# Binder substitutions against a DUF658 domain-containing protein

The target was a DUF658 domain-containing protein.

Target sequence: MSVDKKATMKRIIELTHSENWQEDKEIVAEVQKLGKSMWAEKTKRRTPRKIAIWHGDRILVTGTAEQLSEITGLSKNIIWDRARSLWIDSKGRQFRYVEEK

Starting minibinder: SSELEGFVYFVIEFLEERIEELEKEREDPKVISILRNAAEYLNENPPESEEAREYVEKALEALEEYKNKPIYRPIYYILKQLYKELQ

A model of the two together, with the target as the first chain:
Amino acid sequence: MSVDKKATMKRIIELTHSENWQEDKEIVAEVQKLGKSMWAEKTKRRTPRKIAIWHGDRILVTGTAEQLSEITGLSKNIIWDRARSLWIDSKGRQFRYVEEK
Amino acid sequence: SSELEGFVYFVIEFLEERIEELEKEREDPKVISILRNAAEYLNENPPESEEAREYVEKALEALEEYKNKPIYRPIYYILKQLYKELQ
């Protein structure tokens, strides 16, 4: 029997709304029960997103953030931040997420 | 085939949904970026690594001053739960 993830998220948000929610043992137990129900949920493994380094209209290289970090020397955090913001560096290069399919 | 894997995917989806709300409310972009990077890391990598713990820890540190603000409260709790399981 699958658990509705969206309903679970909404319920956790509702139960934790009060500043002192942790003082009510029944509320804490319910939030823990909701969280534990997600542990048994079988989910499909998500595919890592690929990122390409562009220069003008050409792709220079494609890889995961970890692979590009090794190539460029930039941290994974910087690579993700730049891909999300579509930031263009001083040499005209840009990280972009790759659409698969 | 870890029970933790299911919880991690829930946490990723939770973060993504809550980040949309944080953006609507025009919350601090630095905090949002840290949360997004944690979600990216967890999506790319197994959760049982020291690096995964470091991403979650960094997210919790960024949230520390906001942990009592209602929009952050469930985010902070869920990440605290994940951090406990990564020990």
């Amino acid at each position: 029997m699958s658990v509705d993830k969206k309903a679970t998220m909404k319920r956790i948000i509702e139960l934790t709304h009060s500043e002192n929610w942790q003082e009510d043992k029944e509320i804490v137990a319910e939030v823990q029960k909701l969280g534990k129900s997600m542990w048994a949920e079988k989910t499909k493994r998500r595919t890592p997103r690929k990122i390409a380094i562009w220069h003008g209209d050409r792709i220079l290289v494609t890889g995961t953030a970890e692979q590009l970090s090794e190539i460029t020397g930039l941290s994974k955090n910087i690579i993700w931040d730049r891909a999300r913001s579509l930031w263009i560096d001083s040499k005209g290069r840009q990280f972009r997420y790759v659409e698969e399919k | 085939s870890s029970e933790l894997e299911g919880f991690v995917y829930f946490v990723i989806e939770f973060l993504e949904e809550r980040i949309e709300e944080l953006e609507k409310e025009r919350e601090d972009p630095k905090v949002i970026s840290i949360l997004r990077n944690a979600a990216e890391y967890l999506n790319e990598n197994p959760p049982e690594s020291e690096e995964a713990r470091e991403y979650v820890e960094k997210a919790l540190e960024a949230l520390e001053e906001y942990k009592n603000k209602p929009i952050y409260r469930p985010i902070y709790y869920i990440l605290k739960q994940l951090y406990k399981e990564l020990q």

All structures and binding outcomes here were computed, and none was measured.

## Tyrosine in place of Glu40, glutamate in place of Tyr77

In silico, this candidate's affinity declined relative to the starting design. Binder Glu40 had formed salt bridges with target Arg49 and Arg84, while binder Tyr77 lay against target Trp21 and Val31. The candidate could not be placed reliably on the target, leaving the cause open.

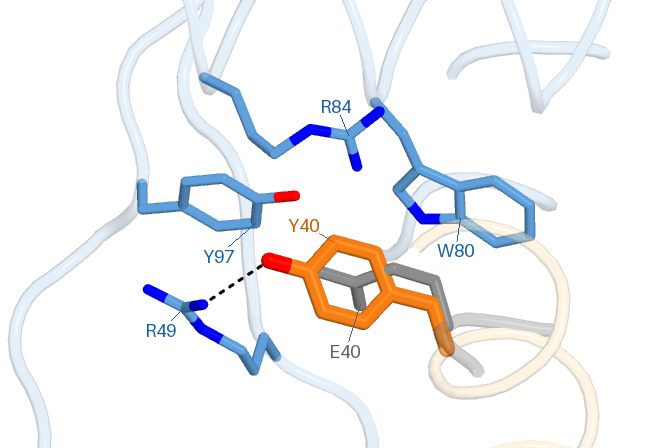
Tyrosine (orange) in place of binder Glu40 (gray), with target Arg49, Trp80, Arg84 and Tyr97 (blue). In every panel, a dashed line is a polar contact in that particular model; a bond that most other predictions lack is treated as absent in the text.

## Aspartate in place of Glu13, tyrosine in place of Asn43

With these substitutions, predicted binding came out stronger, and the candidate became the working design. Asp13 kept the salt bridge to target Lys5 and added one to Arg46. Where Asn43 had reached only target Arg46, Tyr43 also covered Pro48 and Arg49 and hydrogen-bonded to the Thr47 backbone. Both an acid and a broad ring plausibly suited this basic loop.

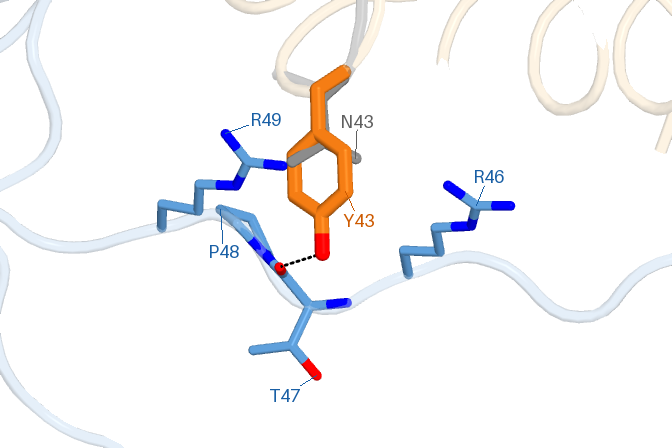
Tyrosine in place of binder Asn43, with target Arg46, Thr47, Pro48 and Arg49.

## Phenylalanine in place of Glu17, glycine in place of Arg36

The prediction was a probable gain in affinity over the working design, and both substitutions were kept. Glu17 had only grazed target Met9, whereas Phe17 lay across Lys6, Met9, Lys10 and Ile13. Gly36 removed a positive charge beside target Arg84 and hydrogen-bonded to it through the backbone. Nonpolar burial, reduced repulsion or both could have helped.

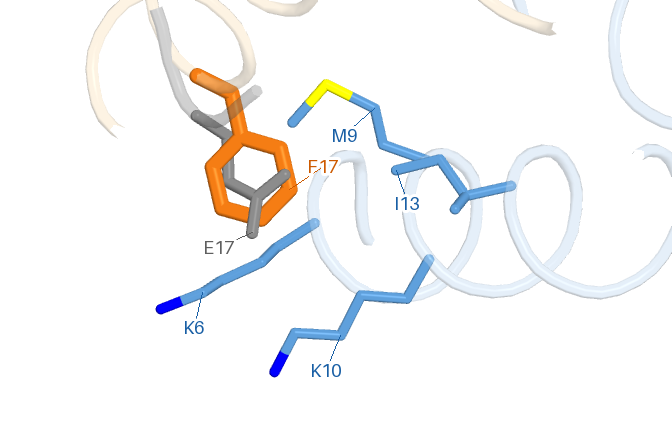
Phenylalanine in place of binder Glu17, with target Lys6, Met9, Lys10 and Ile13.

## Serine in place of Tyr43

This substitution gave a far worse predicted binder than the working design. Serine scarcely reached target Arg46 and lost the ring's contacts with Thr47, Pro48 and Arg49. Binder Glu16 and Glu44 also lost their bonds to target Arg49. A small hydroxyl side chain apparently could not support this loop.

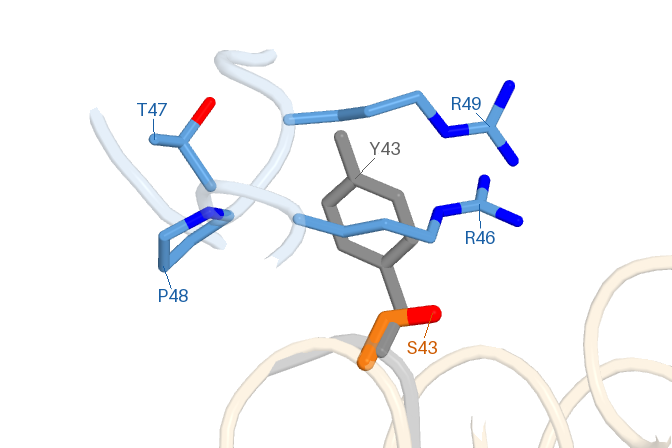
Serine in place of binder Tyr43, with target Arg46, Thr47, Pro48 and Arg49.

## Threonine in place of Glu40, histidine in place of Tyr55

Computed affinity fell sharply relative to the working design. Thr40 still touched target Trp80 and hydrogen-bonded to Arg84, but lost glutamate's bonds to Arg49, Tyr97 and Lys101. His55 gave up a hydrogen bond to target Asn77. Either loss could have contributed.

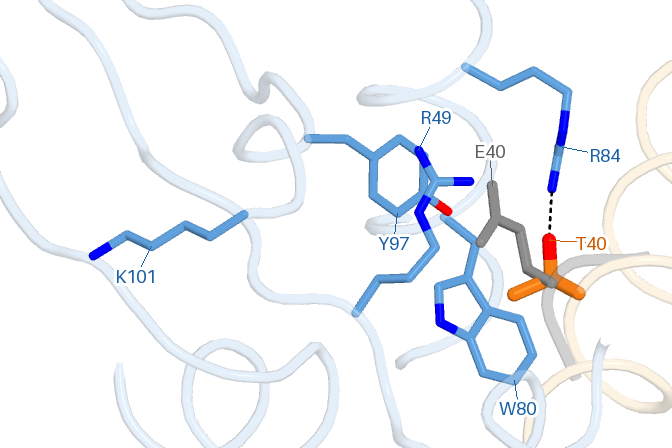
Threonine in place of binder Glu40, with target Arg49, Trp80, Arg84, Tyr97 and Lys101.

## Phenylalanine in place of Ile78

With Phe78, modelled binding came out stronger, and the substitution joined the working design. Isoleucine had only brushed target Ile12, while the ring rested on both Ile12 and Val31. The larger side chain probably filled this hydrophobic patch better, although some packing elsewhere was lost.

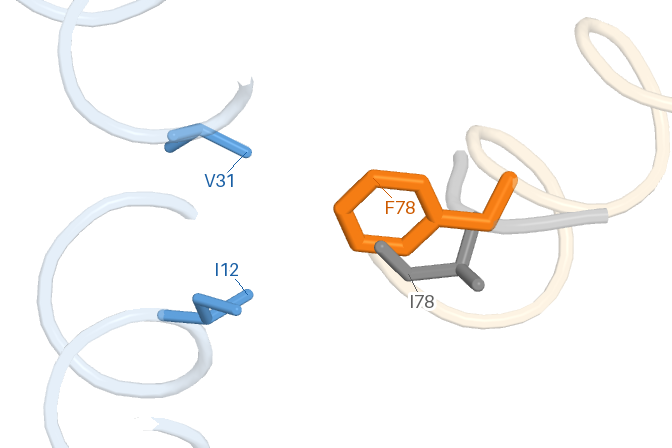
Phenylalanine in place of binder Ile78, with target Ile12 and Val31.

## Aspartate in place of Glu40, leucine in place of Ile71

The model pointed to a probable loss in affinity against the working design. Asp40 kept the salt bridge to target Arg49 but exchanged Lys101 for Arg84, and neighboring hydrogen bonds disappeared. Neither residue at binder position 71 made lasting target contact, so the shorter acid was the likelier cause.

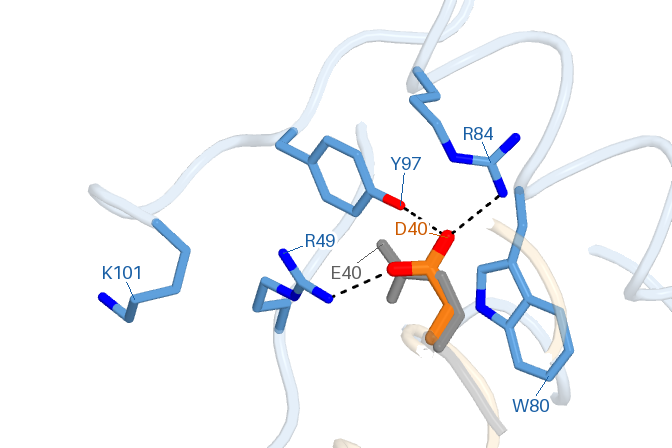
Aspartate in place of binder Glu40, with target Arg49, Trp80, Arg84, Tyr97 and Lys101.

## Aspartate in place of Ser33, phenylalanine in place of Glu40

This pair made a much worse predicted binder than the working design. Ser33 had hydrogen-bonded to target Asp81; aspartate put a like charge there, though it paired with target Arg84. Phe40 lay against target Trp80, Arg84 and Tyr97 but could form no salt bridges. Ring packing apparently did not offset these electrostatic costs.

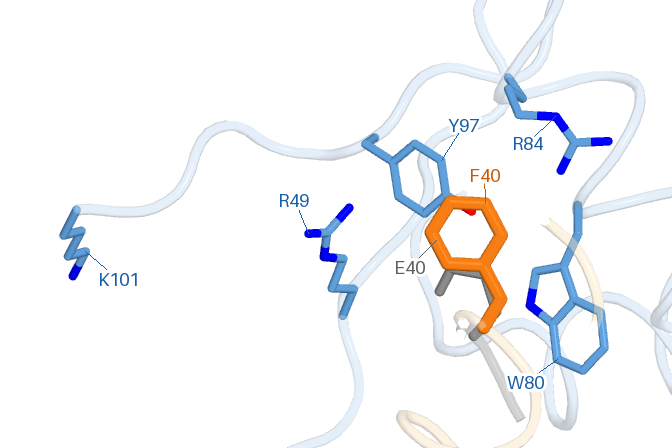
Phenylalanine in place of binder Glu40, with target Arg49, Trp80, Arg84, Tyr97 and Lys101.

## Glutamine in place of both Glu3 and Phe17

In silico, affinity declined relative to the working design. Gln3 lost glutamate's contact with target Trp39. Gln17 retained target Met9 but no longer covered Lys6, Lys10 or Ile13, suggesting that a polar amide matched their hydrocarbon surfaces poorly.

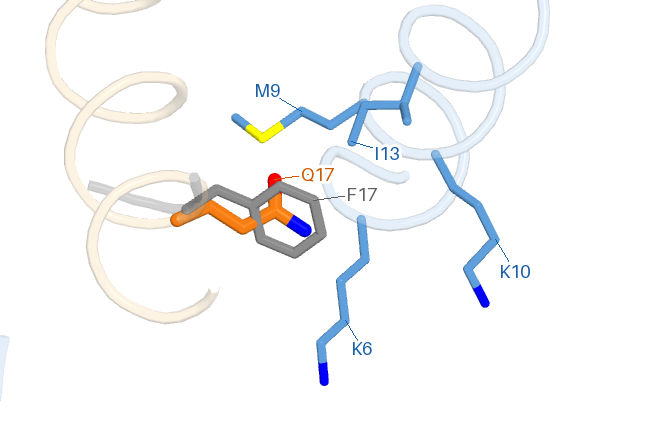
Glutamine in place of binder Phe17, with target Lys6, Met9, Lys10 and Ile13.

## Tryptophan in place of Asp13, aspartate in place of Glu40

With these substitutions, predicted binding came out far weaker than for the working design. Trp13 traded salt bridges to target Lys5 and Arg46 for packing against Lys5 and Lys42. Asp40 again lost target Lys101. The drop exceeded that of the earlier Asp40 candidate, suggesting an added cost from tryptophan's bulk or lack of charge.

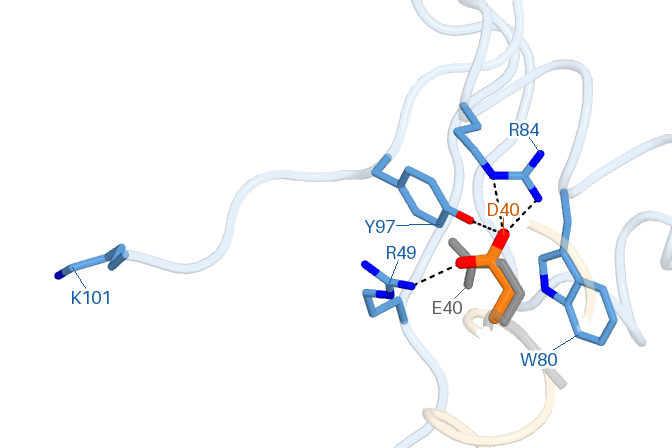
Aspartate in place of binder Glu40, with target Arg49, Trp80, Arg84, Tyr97 and Lys101.

## Methionine in place of Phe14, lysine in place of Glu40

The prediction indicated a probable large loss in affinity against the working design. Met14 kept target Met9 and Ile12 but lost Ile13. Lys40 still lay against target Trp80 and Tyr97, yet brought a positive charge near Arg49, presumably turning attraction into repulsion.

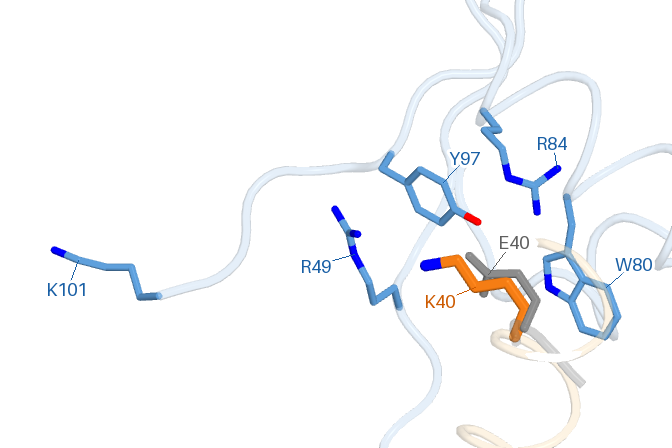
Lysine in place of binder Glu40, with target Arg49, Trp80, Arg84, Tyr97 and Lys101.

## Aspartate in place of Glu40

Alone, Asp40 gave a worse predicted binder than the working design. It again paired with target Arg49 and Arg84 and lost Lys101. Binder Asn37, Tyr43 and Glu44 lost hydrogen bonds to target Asp81, Thr47 and Arg49, respectively. Since the charge was unchanged, glutamate's extra reach probably mattered.

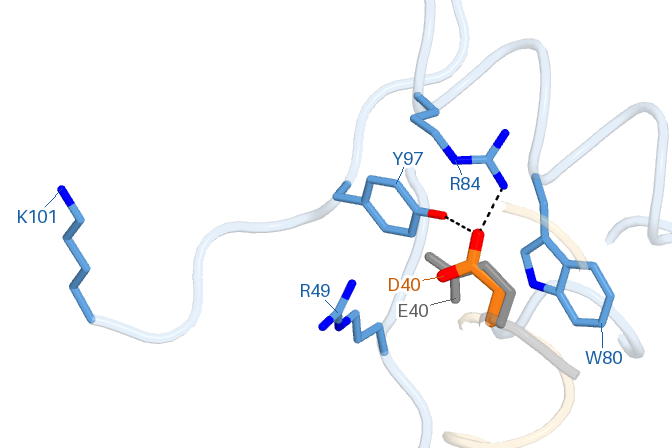
Aspartate in place of binder Glu40, with target Arg49, Trp80, Arg84, Tyr97 and Lys101.

## Alanine in place of Glu3, isoleucine in place of Tyr77

Computed affinity dropped steeply from that of the working design. Ala3 lost the contact with target Trp39. Ile77 kept target Trp21 but lacked tyrosine's packing against Gln22 and hydrogen bond to Gln32. The missing ring and hydroxyl offered a plausible explanation, though neither substitution was tested alone.

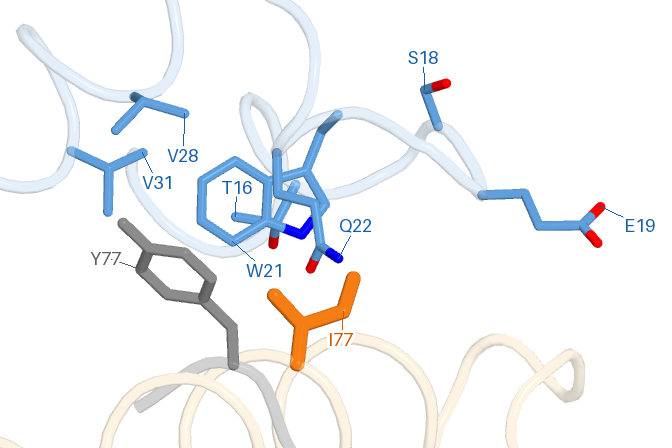
Isoleucine in place of binder Tyr77, with target residues including Trp21, Gln22 and Val31.

## Glutamate in place of Tyr9, alanine in place of Gly36

With this pair, modelled binding came out weaker than for the working design. Glu9 gained a salt bridge to target Arg46 but lost the ring's contact with Thr43. Ala36 touched target Arg84 without glycine's backbone hydrogen bond. The new charge pair apparently did not repay those losses.

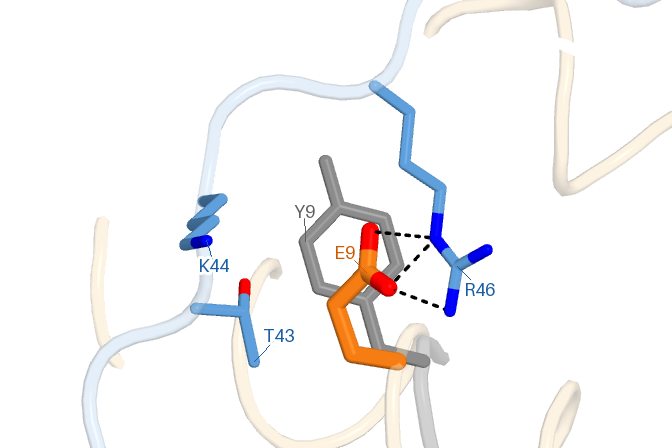
Glutamate in place of binder Tyr9, with target Thr43, Lys44 and Arg46.

## Arginine in place of Glu51, leucine in place of Arg73

The model suggested no real difference in affinity, and the working design stood. Glu51 had only skimmed target Lys76, and arginine found no steady partner. Leu73 lost a hydrogen bond to the target's His17 backbone but preserved packing against Ser18, Glu19 and Trp21, which may have sufficed.

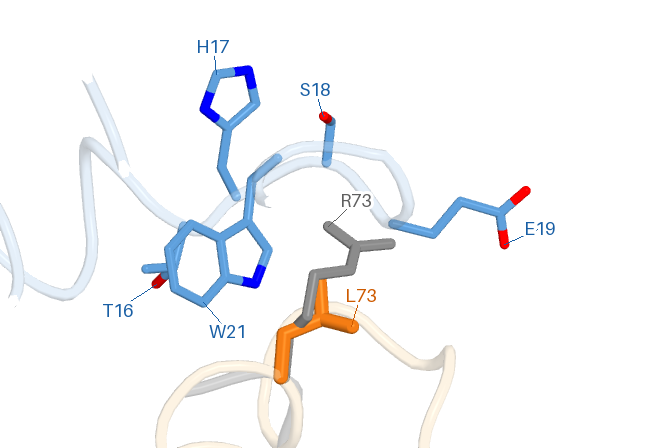
Leucine in place of binder Arg73, with target Thr16, His17, Ser18, Glu19 and Trp21.

## Aspartate in place of Glu44, arginine in place of Lys69

These substitutions made a better predicted binder, and both entered the working design. Asp44 kept the hydrogen bond to the target's Arg49 backbone and added contact with Pro48. Binder Tyr9 and Leu42 gained hydrogen bonds to target Arg45. Binder position 69 had no steady target contact before or after, so the shorter acid may have seated the loop better, though its effect was not isolated.

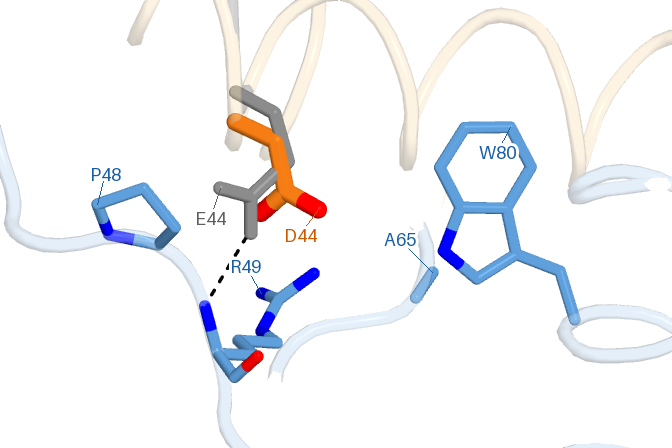
Aspartate in place of binder Glu44, with target Pro48, Arg49, Ala65 and Trp80.

## Glutamine in place of Ser2, isoleucine in place of Phe17

In silico, affinity fell below that of the working design. Gln2 made fuller contact with target Lys42 than serine had. Ile17 kept only target Met9, losing Met1, Lys6, Lys10 and Ile13. As with glutamine there, the ring's breadth seemed to be missed.

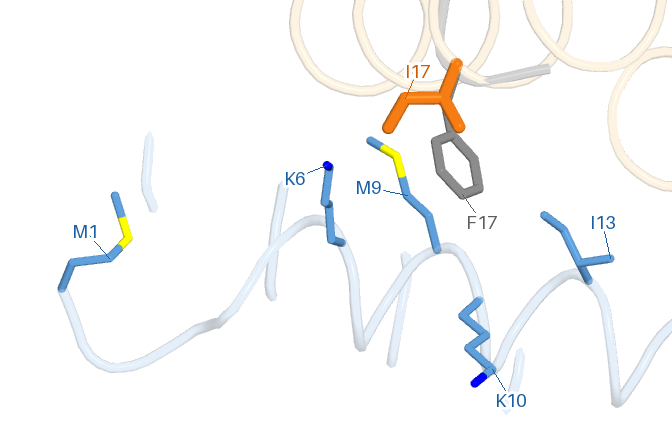
Isoleucine in place of binder Phe17, with target Met1, Lys6, Met9, Lys10 and Ile13.

## Valine in place of Glu16, histidine in place of Asn37

With these substitutions, predicted binding came out weaker than for the working design. Val16 lost the salt bridge to target Arg49. His37 still engaged target Asn77, Trp80 and Asp81 but lacked asparagine's hydrogen bond to Arg84. Releasing either arginine could have explained the decline.

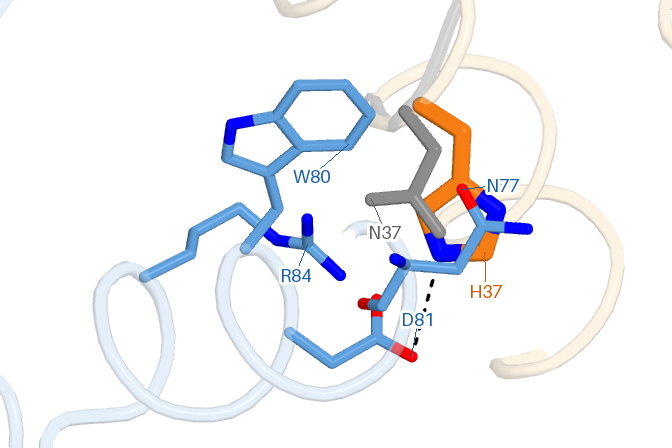
Histidine in place of binder Asn37, with target Asn77, Trp80, Asp81 and Arg84.

## Aspartate in place of Pro47, threonine in place of Pro74

The prediction was probably no real change in affinity, and neither substitution was kept. Asp47 turned a glancing contact with target Arg45 into a salt bridge, and Thr74 added a hydrogen bond to target Thr16. Losses elsewhere, including the bridge from binder Glu40 to target Lys101, may have cancelled these gains.

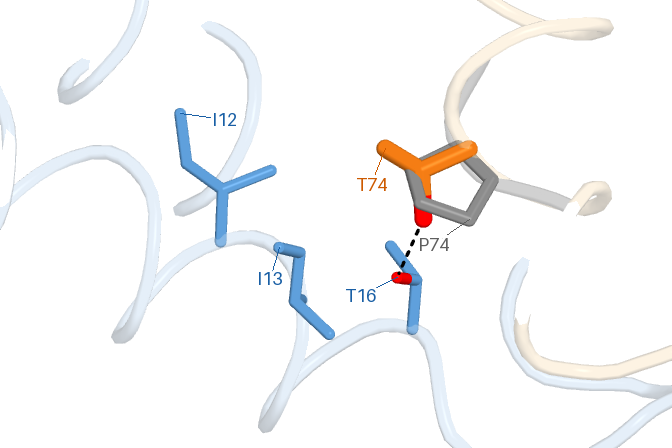
Threonine in place of binder Pro74, with target Ile12, Ile13 and Thr16.

## The resulting design and what the predictions favored

The best design carried Asp13, Phe17, Gly36, Tyr43, Asp44, Arg69 and Phe78. It was predicted to bind far better than the starting design, with a confidently modelled interface.

Its sequence: SSELEGFVYFVIDFLEFRIEELEKEREDPKVISILGNAAEYLYDNPPESEEAREYVEKALEALEEYKNRPIYRPIYYFLKQLYKELQ

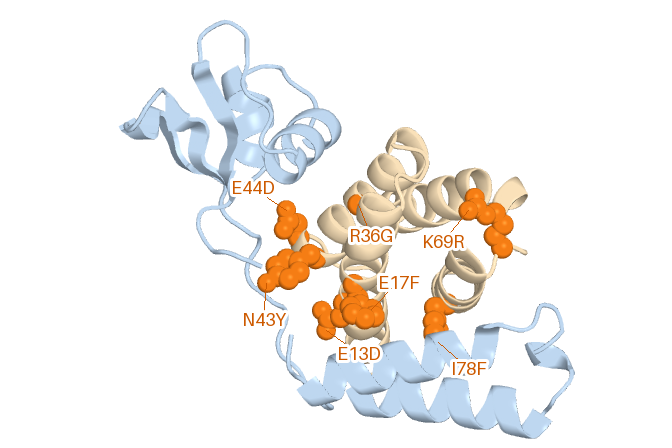
The whole complex, with the target pale blue, the binder pale orange and the substituted side chains as orange spheres.

Against the target's N-terminal helices, the predictions favored broad aromatic side chains: binder Phe17 over target Met9 and Ile13, binder Phe78 on target Ile12 and Val31, and probably binder Tyr77 beside target Trp21. Binder Phe7, Phe10 and Phe14 completed this face.

Around the target's basic loop, they favored tyrosines at binder positions 9 and 43, with acids at 13, 16, 40 and 44. Length appeared to matter: the best design had aspartate at 13 and 44, but every candidate replacing Glu40 fared worse. Near target Asp81 and Arg84, the preferred binder residues were the small, neutral Ser33, Gly36 and Asn37.

The predictions argued most directly against shortening binder Glu40 or shrinking Tyr43. Paired substitutions also cautioned against removing interface rings or placing like charges beside target Arg49, Asp81 or Arg84.